Side-chain swaps in a nanobody against a Cupriavidus DUF6883 domain-containing protein

Target sequence: MTLGGDKSSSVGFDTSNLESKLSGYLLVAAHPQNQTKANWFSQALGFDRSNWRDLASQLRFDPATAVATKTTQYGQTYEQVIPITGANGKTINTTFVFMKDNSGTVRFVTGIPTKK

Starting nanobody, numbered sequentially rather than by an antibody scheme: QVQLVESGGGSVQAGGSLRLSCAASGSLFSIEAMGWFRQAPGKEREGVAALDFAESKTYYANSVKGRFTVSLDNAKNTVYLQMNSLKPEDTALYYCAANRYMVGDDLEARTVDYWGQGTQVTVSA

Modelled complex:
Amino acid sequence: MTLGGDKSSSVGFDTSNLESKLSGYLLVAAHPQNQTKANWFSQALGFDRSNWRDLASQLRFDPATAVATKTTQYGQTYEQVIPITGANGKTINTTFVFMKDNSGTVRFVTGIPTKK
Amino acid sequence: QVQLVESGGGSVQAGGSLRLSCAASGSLFSIEAMGWFRQAPGKEREGVAALDFAESKTYYANSVKGRFTVSLDNAKNTVYLQMNSLKPEDTALYYCAANRYMVGDDLEARTVDYWGQGTQVTVSA
Repeated sequence: MTLGGDKSSSVGFDTSNLESKLSGYLLVAAHPQNQTKANWFSQALGFDRSNWRDLASQLRFDPATAVATKTTQYGQTYEQVIPITGANGKTINTTFVFMKDNSGTVRFVTGIPTKK
Repeated sequence: QVQLVESGGGSVQAGGSLRLSCAASGSLFSIEAMGWFRQAPGKEREGVAALDFAESKTYYANSVKGRFTVSLDNAKNTVYLQMNSLKPEDTALYYCAANRYMVGDDLEARTVDYWGQGTQVTVSA
């Protein structure tokens, strides 16, 4: 299975926002509101802006195992625990948040660092 | 594992000002939004103002736009609510709130991950 040629159906979500979310926010240590999340991904898994694709290629939304969390007027959020293998060779079960909007489209929202 | 402690509530005459503070502690590295809700007697808790850290946006209820300003001091992990031109209808118990991620553009009490204890604001005519 190749992730580079597939649409959202092969990974379970629409990946069109993934570059902006990962390289523009989640993995950006200089971002004024995201410094501590970015530091965790760098220190725990060795991810930063330069290798965001290595994280992106591991993201999947599986409705059979995702946990529904918040219901809003815009749709339903889910938390998905994914064993992520970092650039440093470590594998850590990491929680990611997805949103299924009212049209049924699932998009990436953010990652939730694990401390300790 | 996030604790929110509000302060700055009190009594003031209509037209006056107050500044509320919410000091956050604990596992803050996962927080993506903070804000303020209020609940008047006999009413549902309603969103007042919020900061969305991921989008660098602020939100205000229509009833407080132009009078209230929400702000963040990152160094102190403290969110403020500057309340100017206060009216008797602003009388309520004010709660600080924090979310691990934003859901849509609106503040909804049902989506809040962490609540403070609340601080009373009373505005007399």

All structures and binding effects here are computed, and none has been measured.

1. The starting nanobody is the first template, meaning the best design so far, and receives Y101H/D105E in CDR3. Y101 hydrogen-bonds to target T69 and packs against K70, T77, V97, V109 and T110, while D105 only grazes target Y74. Predicted binding is reduced, and the model cannot place the nanobody reliably. Histidine may fill the tyrosine's site poorly, though the two swaps cannot be separated.

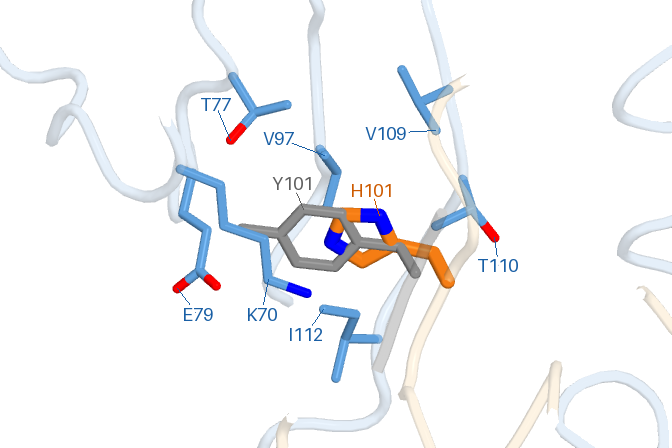
Y101H near target T77, V97 and V109, with the old side chain gray, the new one orange and target residues blue. Here and below, any dashes link polar atoms that lie close in one sampled model; the description keeps to bonds found in a majority of the models.

2. N99S/Y101N replaces the same tyrosine along with CDR3's N99, which lightly brushes target K70. The predicted loss is large, with no dependable binding pose. Asparagine can hydrogen-bond but lacks the ring's reach and surface, a plausible cause, although S99 may contribute.

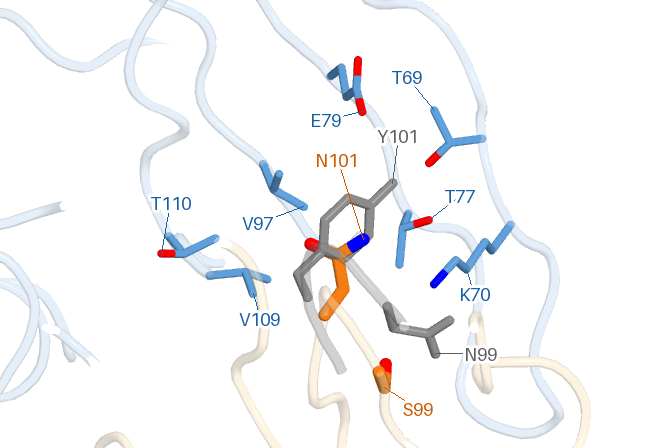
Y101N and N99S with target T69, K70, T77 and V97.

3. S30D/S56K/D113S changes all three loops. S30 in CDR1 skims target K37, I112 and P113, S56 in CDR2 hydrogen-bonds to target Q33, and D113 in CDR3 forms a salt bridge with target K70. The combination is computed to be strongly unfavorable, and its placement is uncertain. Giving up the hydrogen bond or the salt bridge could be responsible, but no swap is isolated.

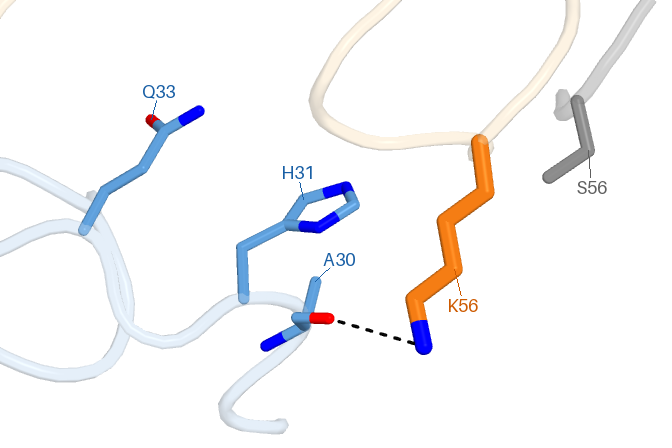
S56K beside target A30, H31 and Q33.

4. V103F replaces a CDR3 valine resting against target T72. This single swap gives a large predicted loss. No reliable pose emerges, so the reason is an inference: a rigid phenyl ring is probably too bulky for the space.

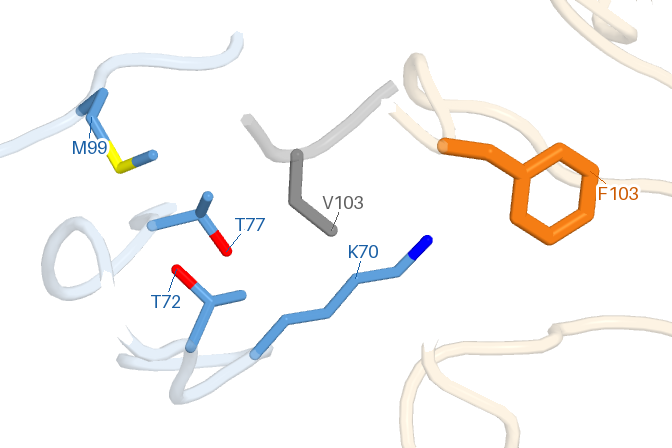
V103F overlaid on the template's pose, with target K70, T72, T77 and M99.

5. E108D shortens a CDR3 glutamate that also lies against target T72. Predicted binding is essentially unchanged, and the template stays. D108 makes no persistent target contact, while framework L72 of the nanobody picks up target Q33. The glutamate's contact seems to be worth little.

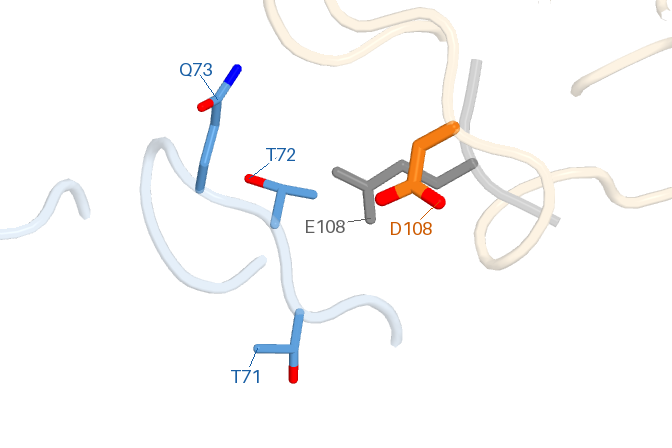
E108D near target T71, T72 and Q73.

6. Y101L alone exchanges the tyrosine that links target T69 to the surface around V97 and V109. Predicted binding is sharply reduced, and the model finds no convincing pose. Leucine is hydrophobic but has neither ring nor hydroxyl, so this site appears to need more than a greasy side chain.

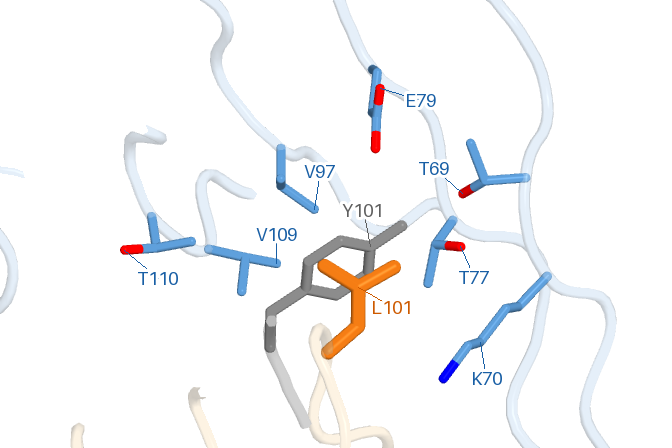
Y101L among target T69, T77, V97, V109 and T110.

7. S30N enlarges the CDR1 serine lying loosely by target K37, I112 and P113. The result is a predicted gain, and this design becomes the template. N30 packs against target I112, probably because the longer side chain closes a gap. Nanobody F29 takes over packing against target K37 from E32, which keeps its salt bridge, and nanobody L72 and E108 gain contact with target Q33 and Q73, respectively.

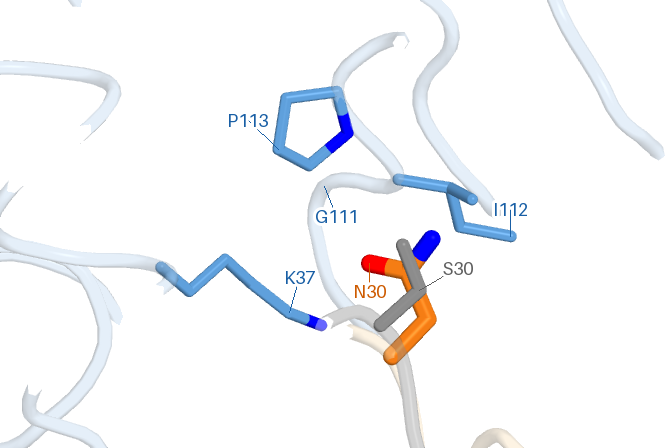
S30N with target K37, I112 and P113.

8. Next comes F29Q/D106L. In CDR1, F29 lies against target T36, K37, W40, P113 and K115; in CDR3, D106 hydrogen-bonds to target Q73 and contacts Y74. A large predicted loss follows. Q29 only brushes target T36 and K37, L106 has no lasting contact, and the nanobody shifts, losing the hydrogen bond from its Y101 to target T77. Lost aromatic packing and lost polar pairing are both plausible causes.

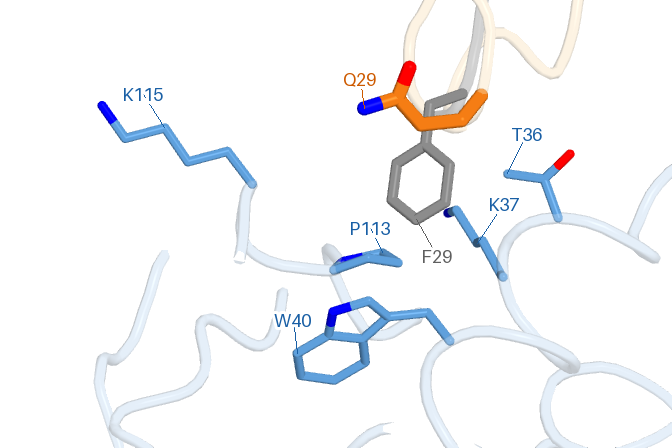
F29Q facing target T36, K37, W40, P113 and K115.

9. E32Q neutralizes a CDR1 glutamate that forms a salt bridge with target K37, hydrogen-bonds to T110 and packs against Y25 and T110. The swap is computed to be unfavorable. Q32 still touches target Y25 and hydrogen-bonds to K37 and T110. Since the shapes are so similar, the missing negative charge is the likely cost.

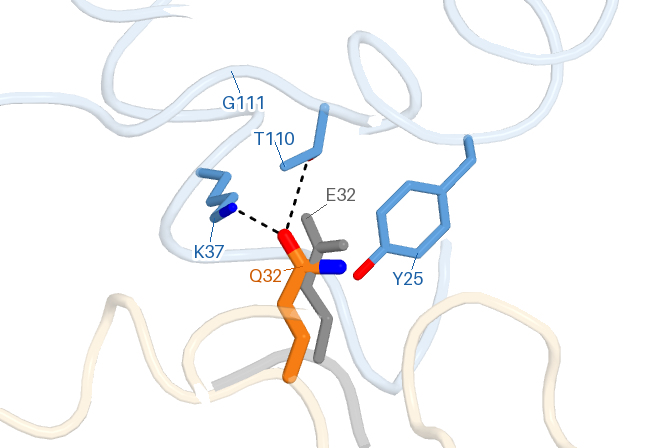
E32Q with target Y25, K37 and T110.

10. E32Q/V103L repeats that swap and replaces the valine now touching target T72 and M99. The predicted loss is large, beyond that of E32Q alone. Q32 retains packing with target K37 and its hydrogen bond to T110, while L103 contacts target T77 and V109 instead of T72 and M99. Leucine branches farther from the backbone than valine, which may seat it poorly here.

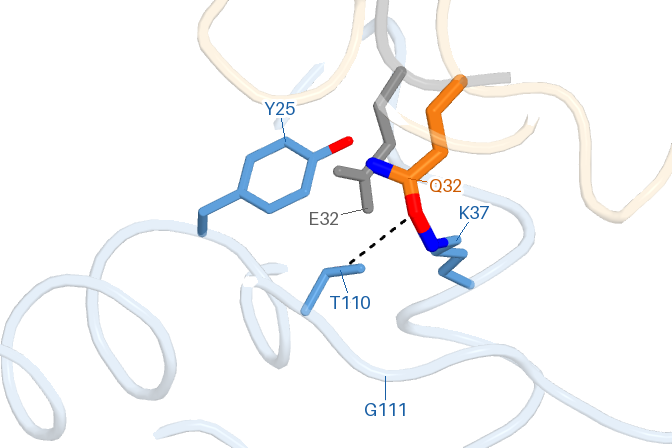
E32Q, from the double swap, near target Y25, K37 and T110.

11. In F53W/M102L/V103I, the old residues are CDR2's F53 against target Q33, CDR3's M102 grazing target V109, and V103 against target T72 and M99. Predicted binding is improved, making this the template. W53 stays on target Q33 and L102 has no regular contact, while I103 keeps valine's partners and adds target Y74, T77 and V109. Nanobody D106 gains contact with target T72 and the Q73 backbone as E108 leaves Q73. Isoleucine extends valine while keeping its beta branch, an appealing explanation, but the gain belongs to the trio.

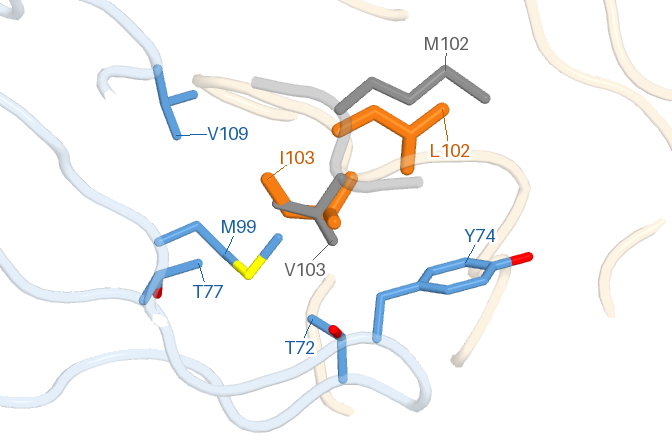
V103I and M102L with target T72, Y74, T77, M99 and V109.

12. S27D/E32R/I103V changes CDR1's S27, which has no stable target contact, the glutamate paired with target K37, and the isoleucine just introduced. Together they are computed to be highly unfavorable. D27 gains a salt bridge to target K115, but R32 merely brushes target Q33 and V103 falls back to target T72 and M99. The nanobody's E55 salt bridge to target K21 and N74 hydrogen bond to the target P32 backbone also disappear. Repulsion between R32 and target K37 is a likely contributor, consistent with design 9.

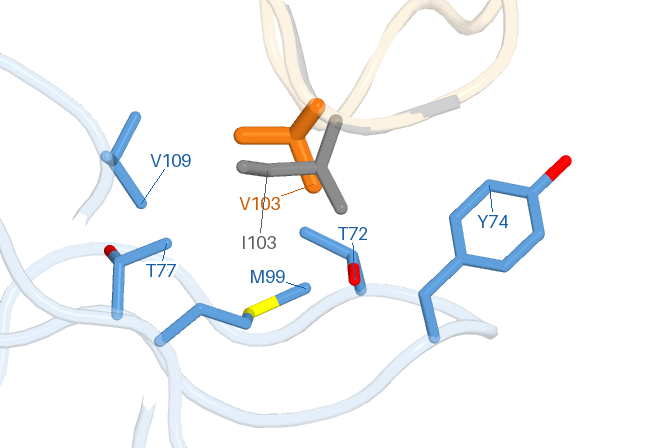
I103V with target T72, Y74, T77, M99 and V109.

13. R100K/Y101R alters neighbors in CDR3. R100 pairs with target E79 and contacts I112, while Y101 hydrogen-bonds to target T69 and T77 and covers V97 and V109. Predicted binding is greatly reduced, with no trustworthy pose. Lysine keeps the charge at 100, so burying arginine in the tyrosine's partly hydrophobic site seems the likelier problem, though neither is tested alone.

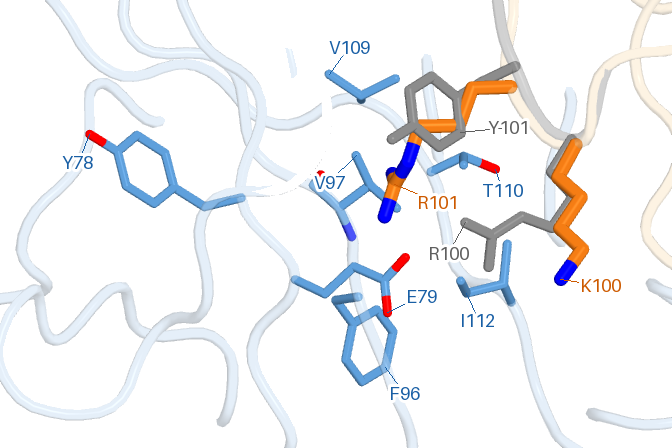
Y101R and R100K overlaid on the template's pose, with target E79, V97, V109 and I112.

14. N99Y/G104R enlarges two CDR3 residues with only glancing contacts, N99 to target K70 and G104 to target Y74. This yields a predicted gain and a new template. Y99 still only grazes target K70, whereas R104 packs against target Y74. Nanobody Y101 trades its hydrogen bond to target T77 for one to E79, adds a backbone hydrogen bond to K70 and contacts I112. Arginine's long side chain suits an aromatic surface, but either swap might help by resettling the loop.

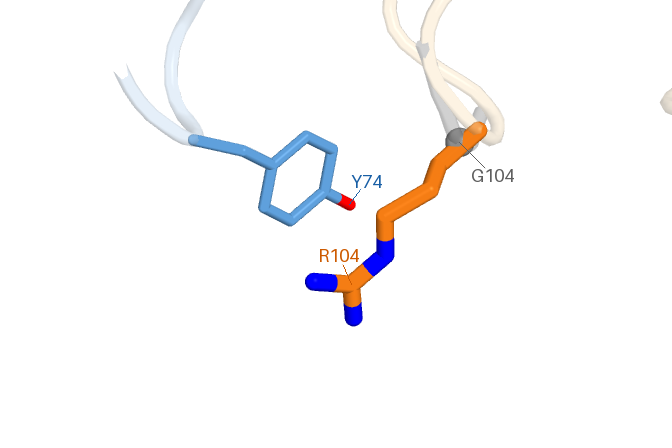
G104R beside target Y74.

15. E32I/D113K replaces the acids that form salt bridges with target K37 and K70, respectively. The predicted loss is large, and no pose is well defined. Isoleucine cannot pair with target K37, and K113 would put like charges together at target K70, so both probably hurt.

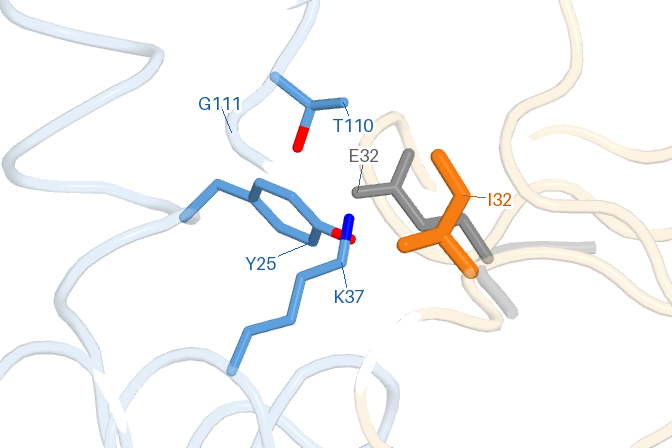
E32I near target Y25, K37 and T110.

16. I103L/R104S/D113G changes three CDR3 residues: I103 against target T72, Y74, T77, M99 and V109, R104 against target Y74, and D113 paired with target K70. Predicted binding is much reduced, leaving the placement unresolved. Leucine's fit was already suspect in design 10, and the smaller residues presumably give up packing and a salt bridge, but their shares are unknown.

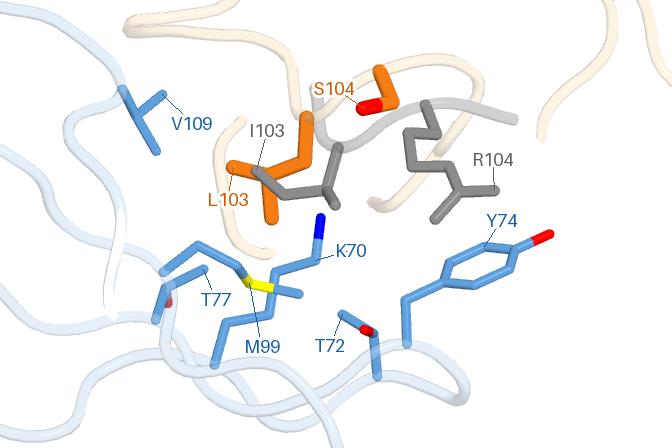
I103L and R104S with target T72, Y74, T77, M99 and V109.

Design 14 is the best overall, carrying S30N/F53W/N99Y/M102L/V103I/G104R. It shows a large predicted gain over the start and a confidently modelled interface.

Final sequence: QVQLVESGGGSVQAGGSLRLSCAASGSLFNIEAMGWFRQAPGKEREGVAALDWAESKTYYANSVKGRFTVSLDNAKNTVYLQMNSLKPEDTALYYCAAYRYLIRDDLEARTVDYWGQGTQVTVSA

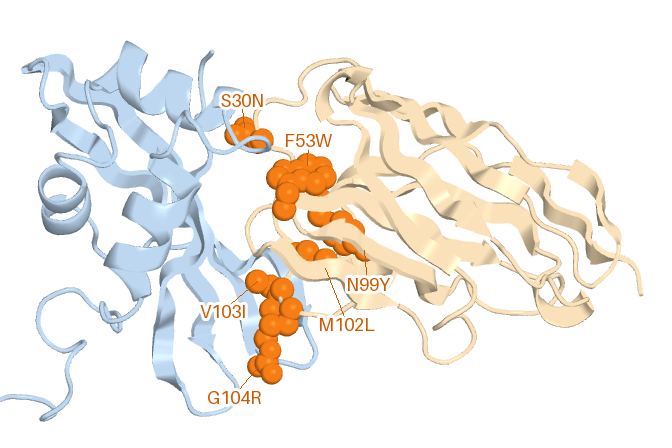
The final complex, with the target pale blue, the nanobody pale orange and side chains that differ from the start as orange spheres.

For this target, the predictions favor a CDR3 anchored by tyrosine at 101, with its ring against target T77, V97 and I112 and hydrogen bonds to T69 and E79. Every design replacing it fares worse. Position 103 appears to suit a beta-branched hydrophobic residue, with isoleucine in the best design, while phenylalanine and probably leucine are unfavorable. In CDR1, the predictions favor glutamate at 32 opposite target K37 and asparagine at 30 against target I112.

Support is less direct for aromatic F29 against target W40 and P113, W53 against target Q33, R104 against target Y74, D106 by target Q73, and the salt bridges from R100 to target E79 and D113 to target K70, since these positions change only in combinations. The E55 salt bridge to target K21 is present but never probed. The predictions discourage removing the acids that face the target's lysines or turning them into bases, whereas position 108 tolerates shortening.